# Fitting a helical minibinder to the exodeoxyribonuclease 7 small subunit

The small subunit of exodeoxyribonuclease 7 offers a binder a long helical surface where leucines, valines and phenylalanines lie among charged and polar side chains. The chemical problem is to cover the oily patches while leaving the polar groups with either water or a suitable partner.

Target sequence: MTFEGSLGELESIVKKLETGDVELDKAMEYFKKGVELSKFCHDKLAATEESVNKILAENGDLMKFVIKS

Starting minibinder, 91 residues: PSPLEILQMKLRQVAKGRKRLSKLLIKAAAQAVKDGASNEILEDLLSFSQDAAQGLIDLIPLAGEPDEEADETIEQLNEAIEAVKEQLAAN

Structure prediction before any mutation:
């Protein structure tokens, strides 16, 4: 699953919930999935953080970029 | 753009999605308390809301710019979380 695909699915779920015609059981399913997709997107970017920090270290930069999960 | 700038742009996209989801969670939690929803539903909404708030707290400092909307959303999530906790304790 790609970052762009997961972000797109998150946006789709959010739009369905914003429409307001979703029954409670389905809304709870969408909330669960939305939180999971949001976490996945964040974790995917955290993996990218390691690559960015490697580039910064190679260039002698003192700043470190950290993503908390 | 630099690798850092690209990462920050993607983090802002995630933050936008988290803010929208969080606003929906705030509304859903308030309605669930009002309607006397089951403890199962209240516990799920509590978990989802806590995860959403922590996600915003963790993400926003890394996006490279202040986000007052996100700060307000975190505050509102915390209020919703406390309302759900209060209802669970009363049930």

Every structure and binding outcome here comes from a computational prediction, and none is measured in the lab. Each mutant is built on and compared with the reference, the best design up to that point. Substitutions are always in the binder, and target residues are labelled as such.

## L25F + F48V

L25, on the binder's first helix, rests against target F31. F48, on the second helix, touches the same ring along with target M28 and K32. Enlarging the first side chain while shrinking the second is predicted to diminish binding sharply.

No reliable bound structure emerges. Packing around target F31 may be upset, but this pair cannot tell us which substitution is responsible.

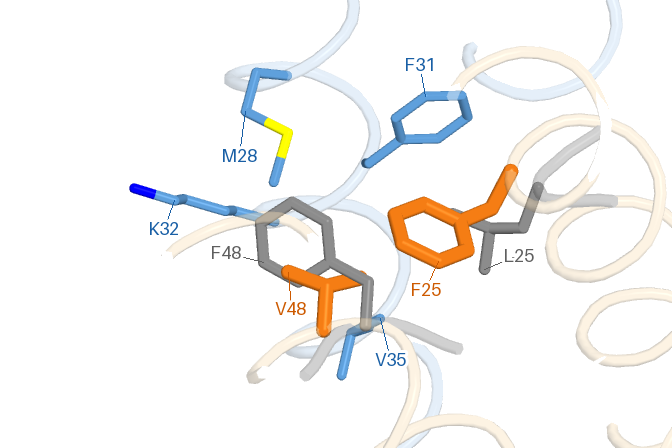
L25F + F48V near target M28, F31 and K32, with old side chains in gray, new ones in orange and target residues in blue. Dashes in these pictures mark polar contacts in a single prediction; a bond that most other predictions lack is treated as absent in the text.

## L7I

Early in the first helix, L7 lies against target L45, T48 and I67. Replacing it with its isomer isoleucine is expected to help, and this mutant becomes the reference.

I7 touches target T48, E49 and V52. Isoleucine is similarly hydrophobic but branches closer to the backbone, a shape that may sit better along this stretch of target helix.

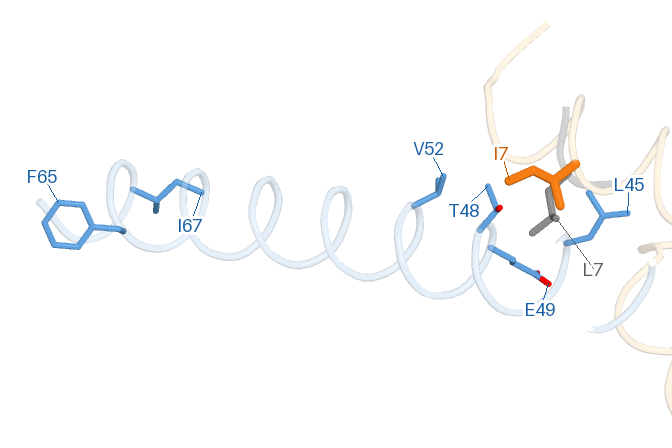
L7I beside target L45, T48, E49 and V52.

## L25F

Here L25, which contacts target F31, becomes phenylalanine with no accompanying substitution. The change is expected to hurt badly.

The binder has no dependable placement on the target, so L25F is damaging even without F48V. Aromatic rings often pair well, but there is probably too little room for another one here.

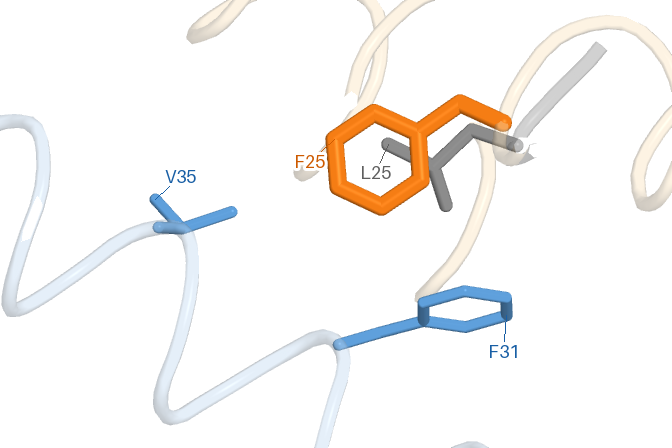
L25F next to target F31 and V35.

## L25G + D44F

This mutant removes the L25 side chain that meets target F31 and puts a ring in place of D44, a second-helix neighbor of target M28. Together they are predicted to diminish binding greatly.

The complex is too uncertain to read contacts from. Glycine could leave a cavity and loosen the helix, while phenylalanine could crowd its neighbors.

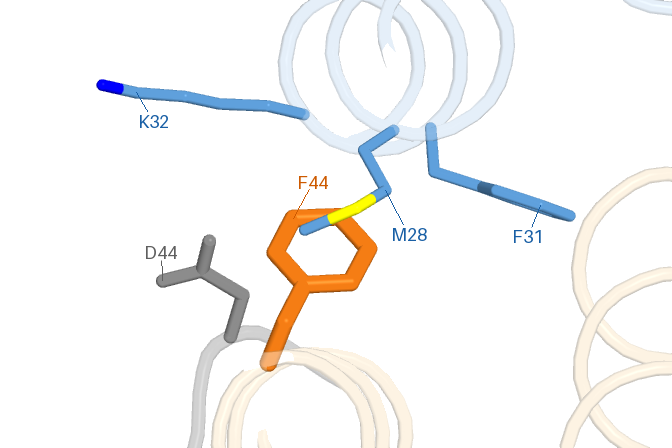
D44F near target M28, F31 and K32.

## I7L + R20Y

I7, against target T48, E49 and V52, returns to leucine. Farther along the first helix, tyrosine replaces R20, which leans on target V14 and forms a salt bridge with target E18. The pair is expected to hurt severely.

No clear binding arrangement remains. The starting design has one and differs from this mutant only at position 20, which points to the tyrosine. Its rigid, neutral ring is probably a poor stand-in for a flexible cation.

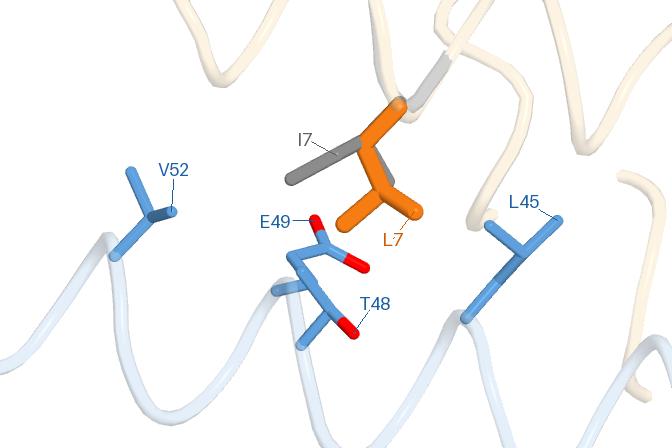
I7L, overlaid on the reference's pose, with target L45, T48, E49 and V52.

## I41N + L45K

I41 and L45 on the binder's second helix both touch target M28. Turning them into asparagine and lysine is predicted to diminish binding by a wide margin.

The modelled partners find no convincing fit. Methionine favors nonpolar company, so an amide and a charge plausibly spoil this patch, and they may also disturb the binder's own fold.

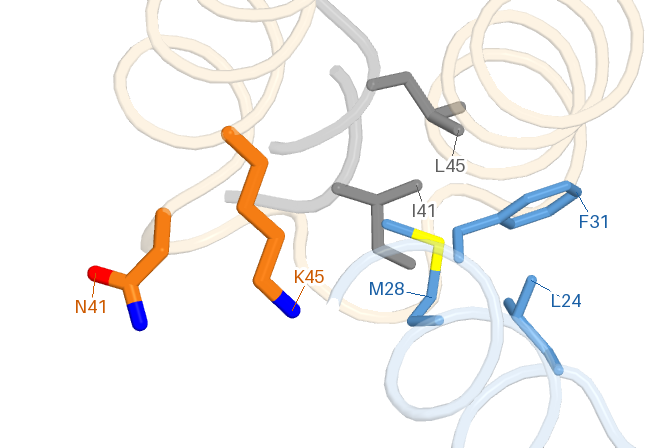
I41N + L45K, overlaid on the reference's pose, near target L24, M28 and F31.

## L24Y + F48L

Binder L24 reaches from the first helix to target L17, E18 and F31, while F48 covers target M28, F31 and K32. Tyrosine at the first position and leucine at the second are expected to hurt a great deal.

The new contacts cannot be assigned with confidence. Crowding by the tyrosine is one possibility, though its effect cannot be separated from that of F48L.

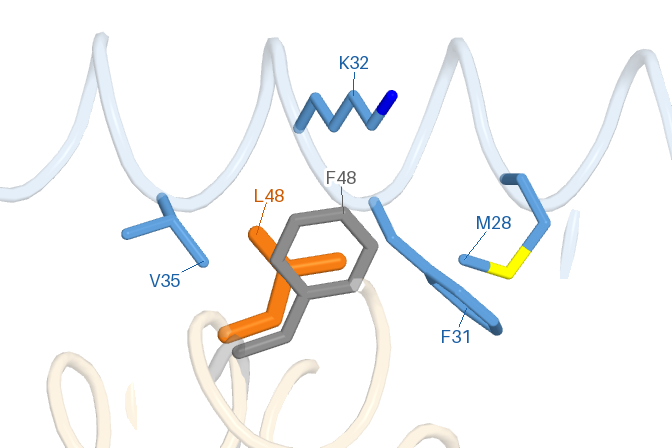
F48L facing target M28, F31 and K32.

## L24V

The same binder leucine, lying against target L17, E18 and F31, now shrinks to valine. Predicted binding is essentially unchanged, and the reference keeps L24.

Valine reaches the same target residues, suggesting that a shorter aliphatic side chain is enough here.

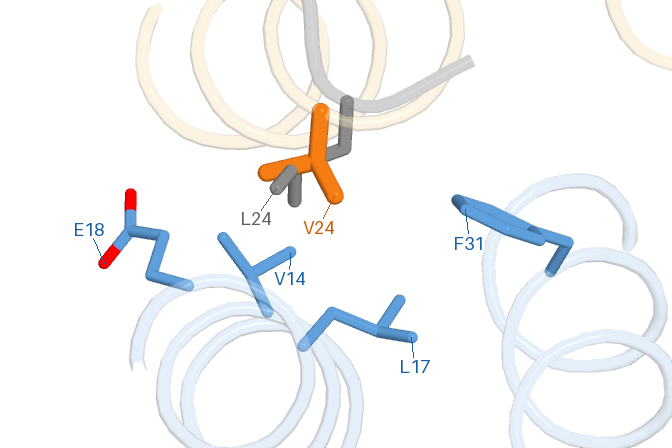
L24V among target V14, L17, E18 and F31.

## V14A + L56M

Binder V14 sits on the first helix against target F3 and C41, whereas L56 on the second has no consistent target contact. Substituting alanine and methionine, respectively, is expected to hurt.

A14 only grazes target L7. Nearby contacts shift too: binder I7 trades target E49 for F65, and binder K10 leaves target L45. Alanine probably underfills the site, although an indirect effect of L56M remains possible.

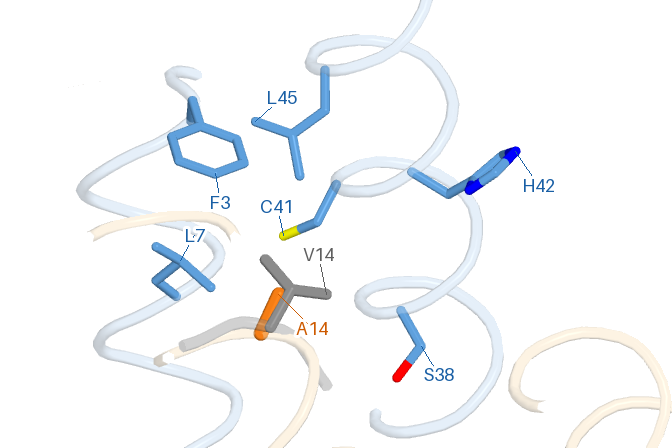
V14A with target F3, L7 and C41.

## R18L + F48I

R18 on the first helix hydrogen-bonds to target S38 and lies against target H42. F48 contacts target M28, F31 and K32. Exchanging them for leucine and isoleucine is predicted to boost binding, and both substitutions enter the reference.

L18 rests on target S38, which binder V14 now also touches. I48 retains target F31 and K32, while binder I41 and D51 loosen their hold on target M28 and V35, respectively. Compact hydrophobic groups may seat the helices better, and arginine's hydrogen bonds may not have repaid the cost of shedding water. Neither substitution can be credited alone.

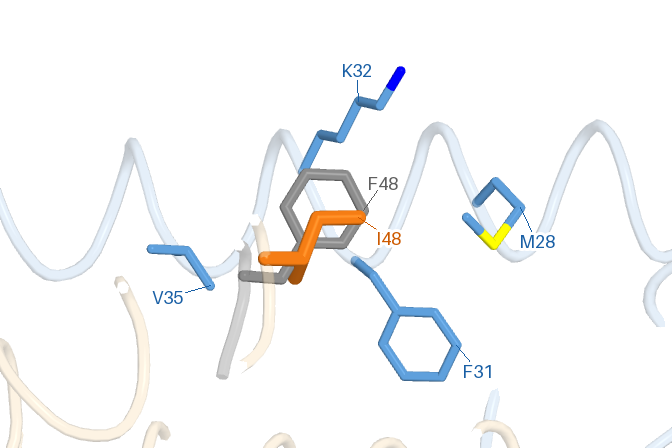
F48I alongside target M28, F31 and K32.

## L4K + V14A

L4, near the binder's N-terminus, touches target E49, and binder V14 now meets target F3, S38 and C41. Lysine and alanine at these positions are predicted to diminish binding.

K4 merely brushes target E49 and I67, forming no salt bridge despite the nearby acid. A14 keeps only target C41. Both mutants containing V14A lose ground, which hints at missing bulk without isolating it.

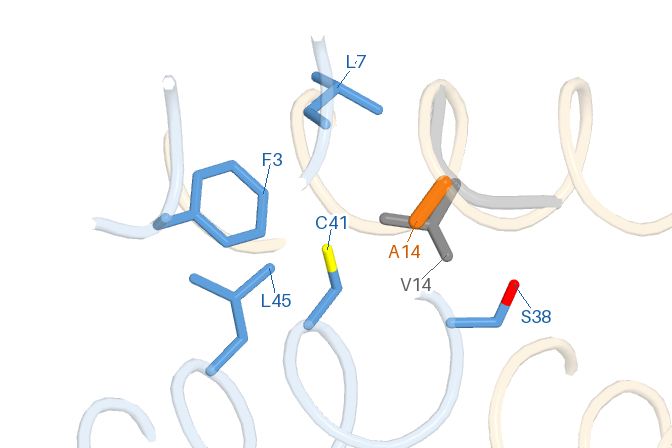
V14A near target F3, S38 and C41.

## V14L

Binder V14, nestled against target F3, S38 and C41, grows by one carbon to leucine. This substitution is expected to hurt.

L14 keeps target S38 and C41 and reaches H42, but loses F3. With alanine also faring poorly in its pairings, the site seems to suit the particular size and shape of valine.

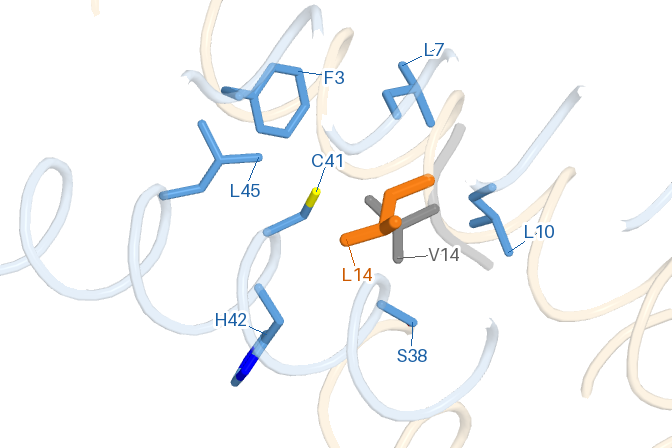
V14L among target F3, S38, C41 and H42.

## R20K

R20 lies over target V14 and pairs its charge with target E18. Lysine in its place is expected neither to help nor to hurt, so arginine stays.

K20 still touches target V14 but lacks the salt bridge. That bridge therefore looks dispensable, at least when the side chain remains long, flexible and positive.

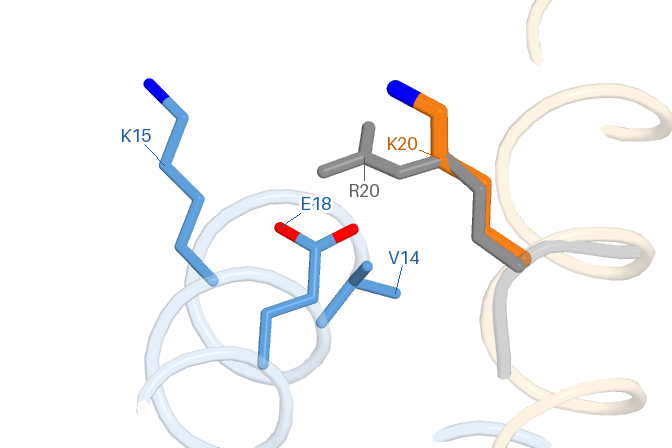
R20K beside target V14, K15 and E18.

## K10G + D51L

K10 on the first helix lies along target F3 and L45 and forms a salt bridge with target E4. D51 on the second only skims target V35. Changing them to glycine and leucine is predicted to diminish binding steeply.

There is no trustworthy complex to inspect. Glycine gives up lysine's packing, charge and helical preference all at once, a plausible cause, but D51L may contribute.

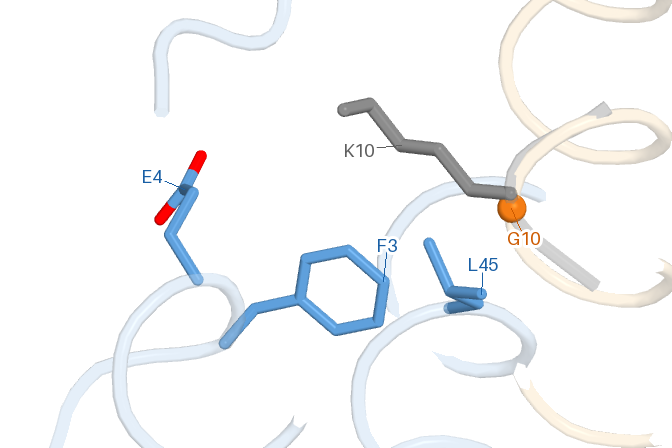
K10G with target F3, E4 and L45.

## G17L + L25I

G17, midway along the first helix, makes only glancing contact with target L10 and V14, while L25 rests on target F31. Leucine at 17 with isoleucine at 25 is predicted to boost binding greatly, and the pair is carried forward.

Binder L17 now lies against target L10 and E11, and I25 keeps target F31, although binder Q13 loses target L7. The leucine may fill an empty space and steady the helix. The new contacts are at position 17, but L25I could share in the gain.

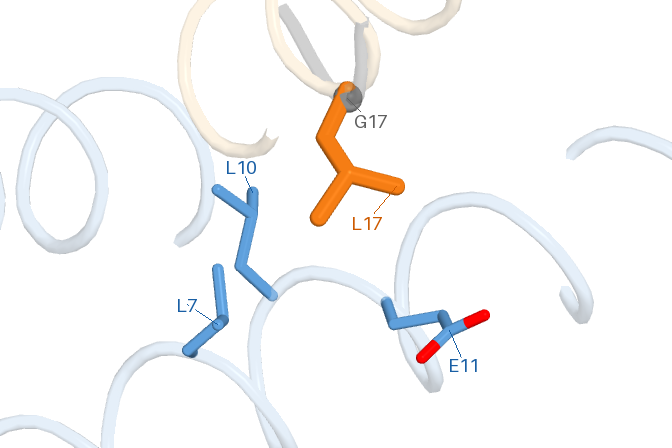
G17L facing target L7, L10 and E11.

## L62I

L62, at the far end of the second helix, touches target A46. Isoleucine leaves expected binding about level, and the reference retains leucine.

I62 contacts target H42 instead, while binder D58 loses that histidine and binder V14 loses target F3. These shifts do not explain why the outcome is neutral.

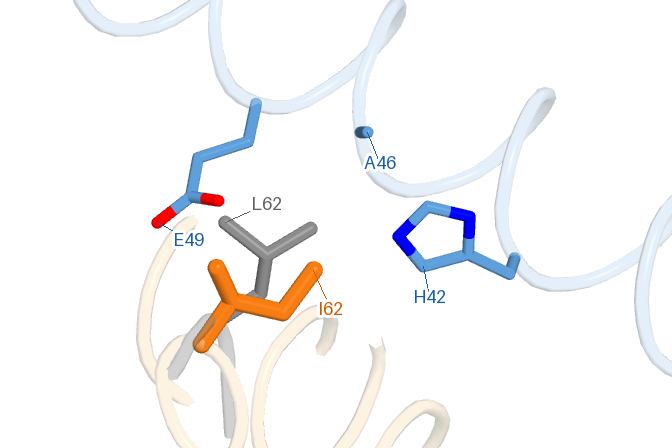
L62I near target H42, A46 and E49.

## V14E + D58R

Glutamate replaces binder V14, which contacts target F3, S38 and C41, and arginine replaces D58, a second-helix neighbor of target H42. The combination is expected to hurt heavily.

E14 hydrogen-bonds to target S38 and the backbone of target H42 but loses target F3, while R58 stays against the histidine. Binder I7 and L21 also lose target L45 and V35, respectively. Partly burying a carboxylate probably costs more than the hydrogen bonds return, though D58R is not tested separately.

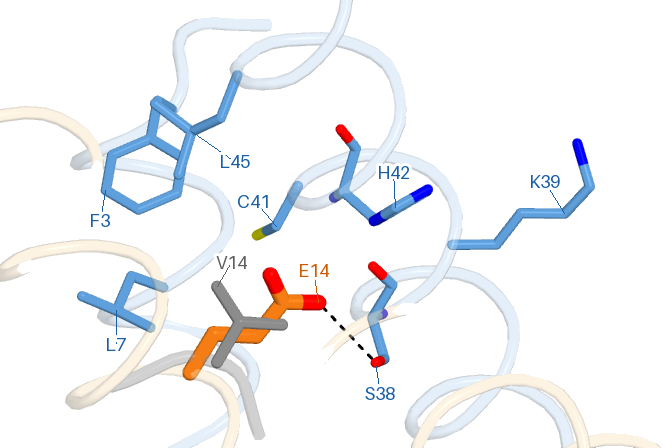
V14E among target F3, S38, C41 and H42.

## D58N

D58, against target H42, becomes asparagine, its neutral look-alike. Binding is predicted to stay much the same, and the substitution is not kept.

N58 still touches the histidine, so this contact apparently does not depend on a negative charge.

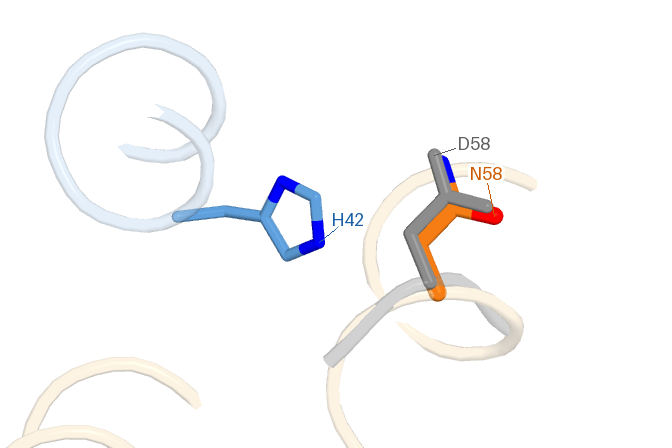
D58N beside target H42.

## The final design and what the target wants

The best design of the series carries L7I + G17L + R18L + L25I + F48I. It is predicted to bind far better than the start, with a confidently modelled interface.

Final sequence: PSPLEIIQMKLRQVAKLLKRLSKLIIKAAAQAVKDGASNEILEDLLSISQDAAQGLIDLIPLAGEPDEEADETIEQLNEAIEAVKEQLAAN

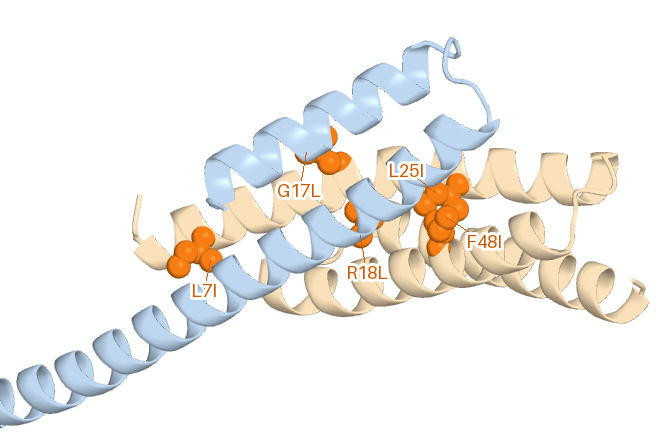
The final complex, with the target in pale blue, the binder in pale orange and side chains that differ from the start as orange spheres.

The predictions favor an aliphatic stripe along the binder's first helix. That means isoleucine at 7 against target L45, T48, E49 and V52, and valine at 14 against target F3, S38 and C41. Leucines at 17 and 18, each introduced as half of a pair, extend the stripe over target L10, E11 and S38. Binder L21, L24, I25 and A28 then join I48 from the second helix around target F31, while binder D44 and L45 cover target M28.

Charges appear best suited to the margins, where binder K10, R20 and D44 pair with target E4, E18 and K32, respectively. Conservative changes are tolerated at binder positions 20, 24, 58 and 62.

The clearest things to avoid in the binder are phenylalanine at 25, tyrosine at 20 and leucine at 14. Paired substitutions also caution against glycine at 10 or 25, tyrosine at 24, alanine or glutamate at 14, and polar residues at 41 and 45. Overall, the predictions favor closely fitting, medium-sized nonpolar side chains over added rings or buried charges.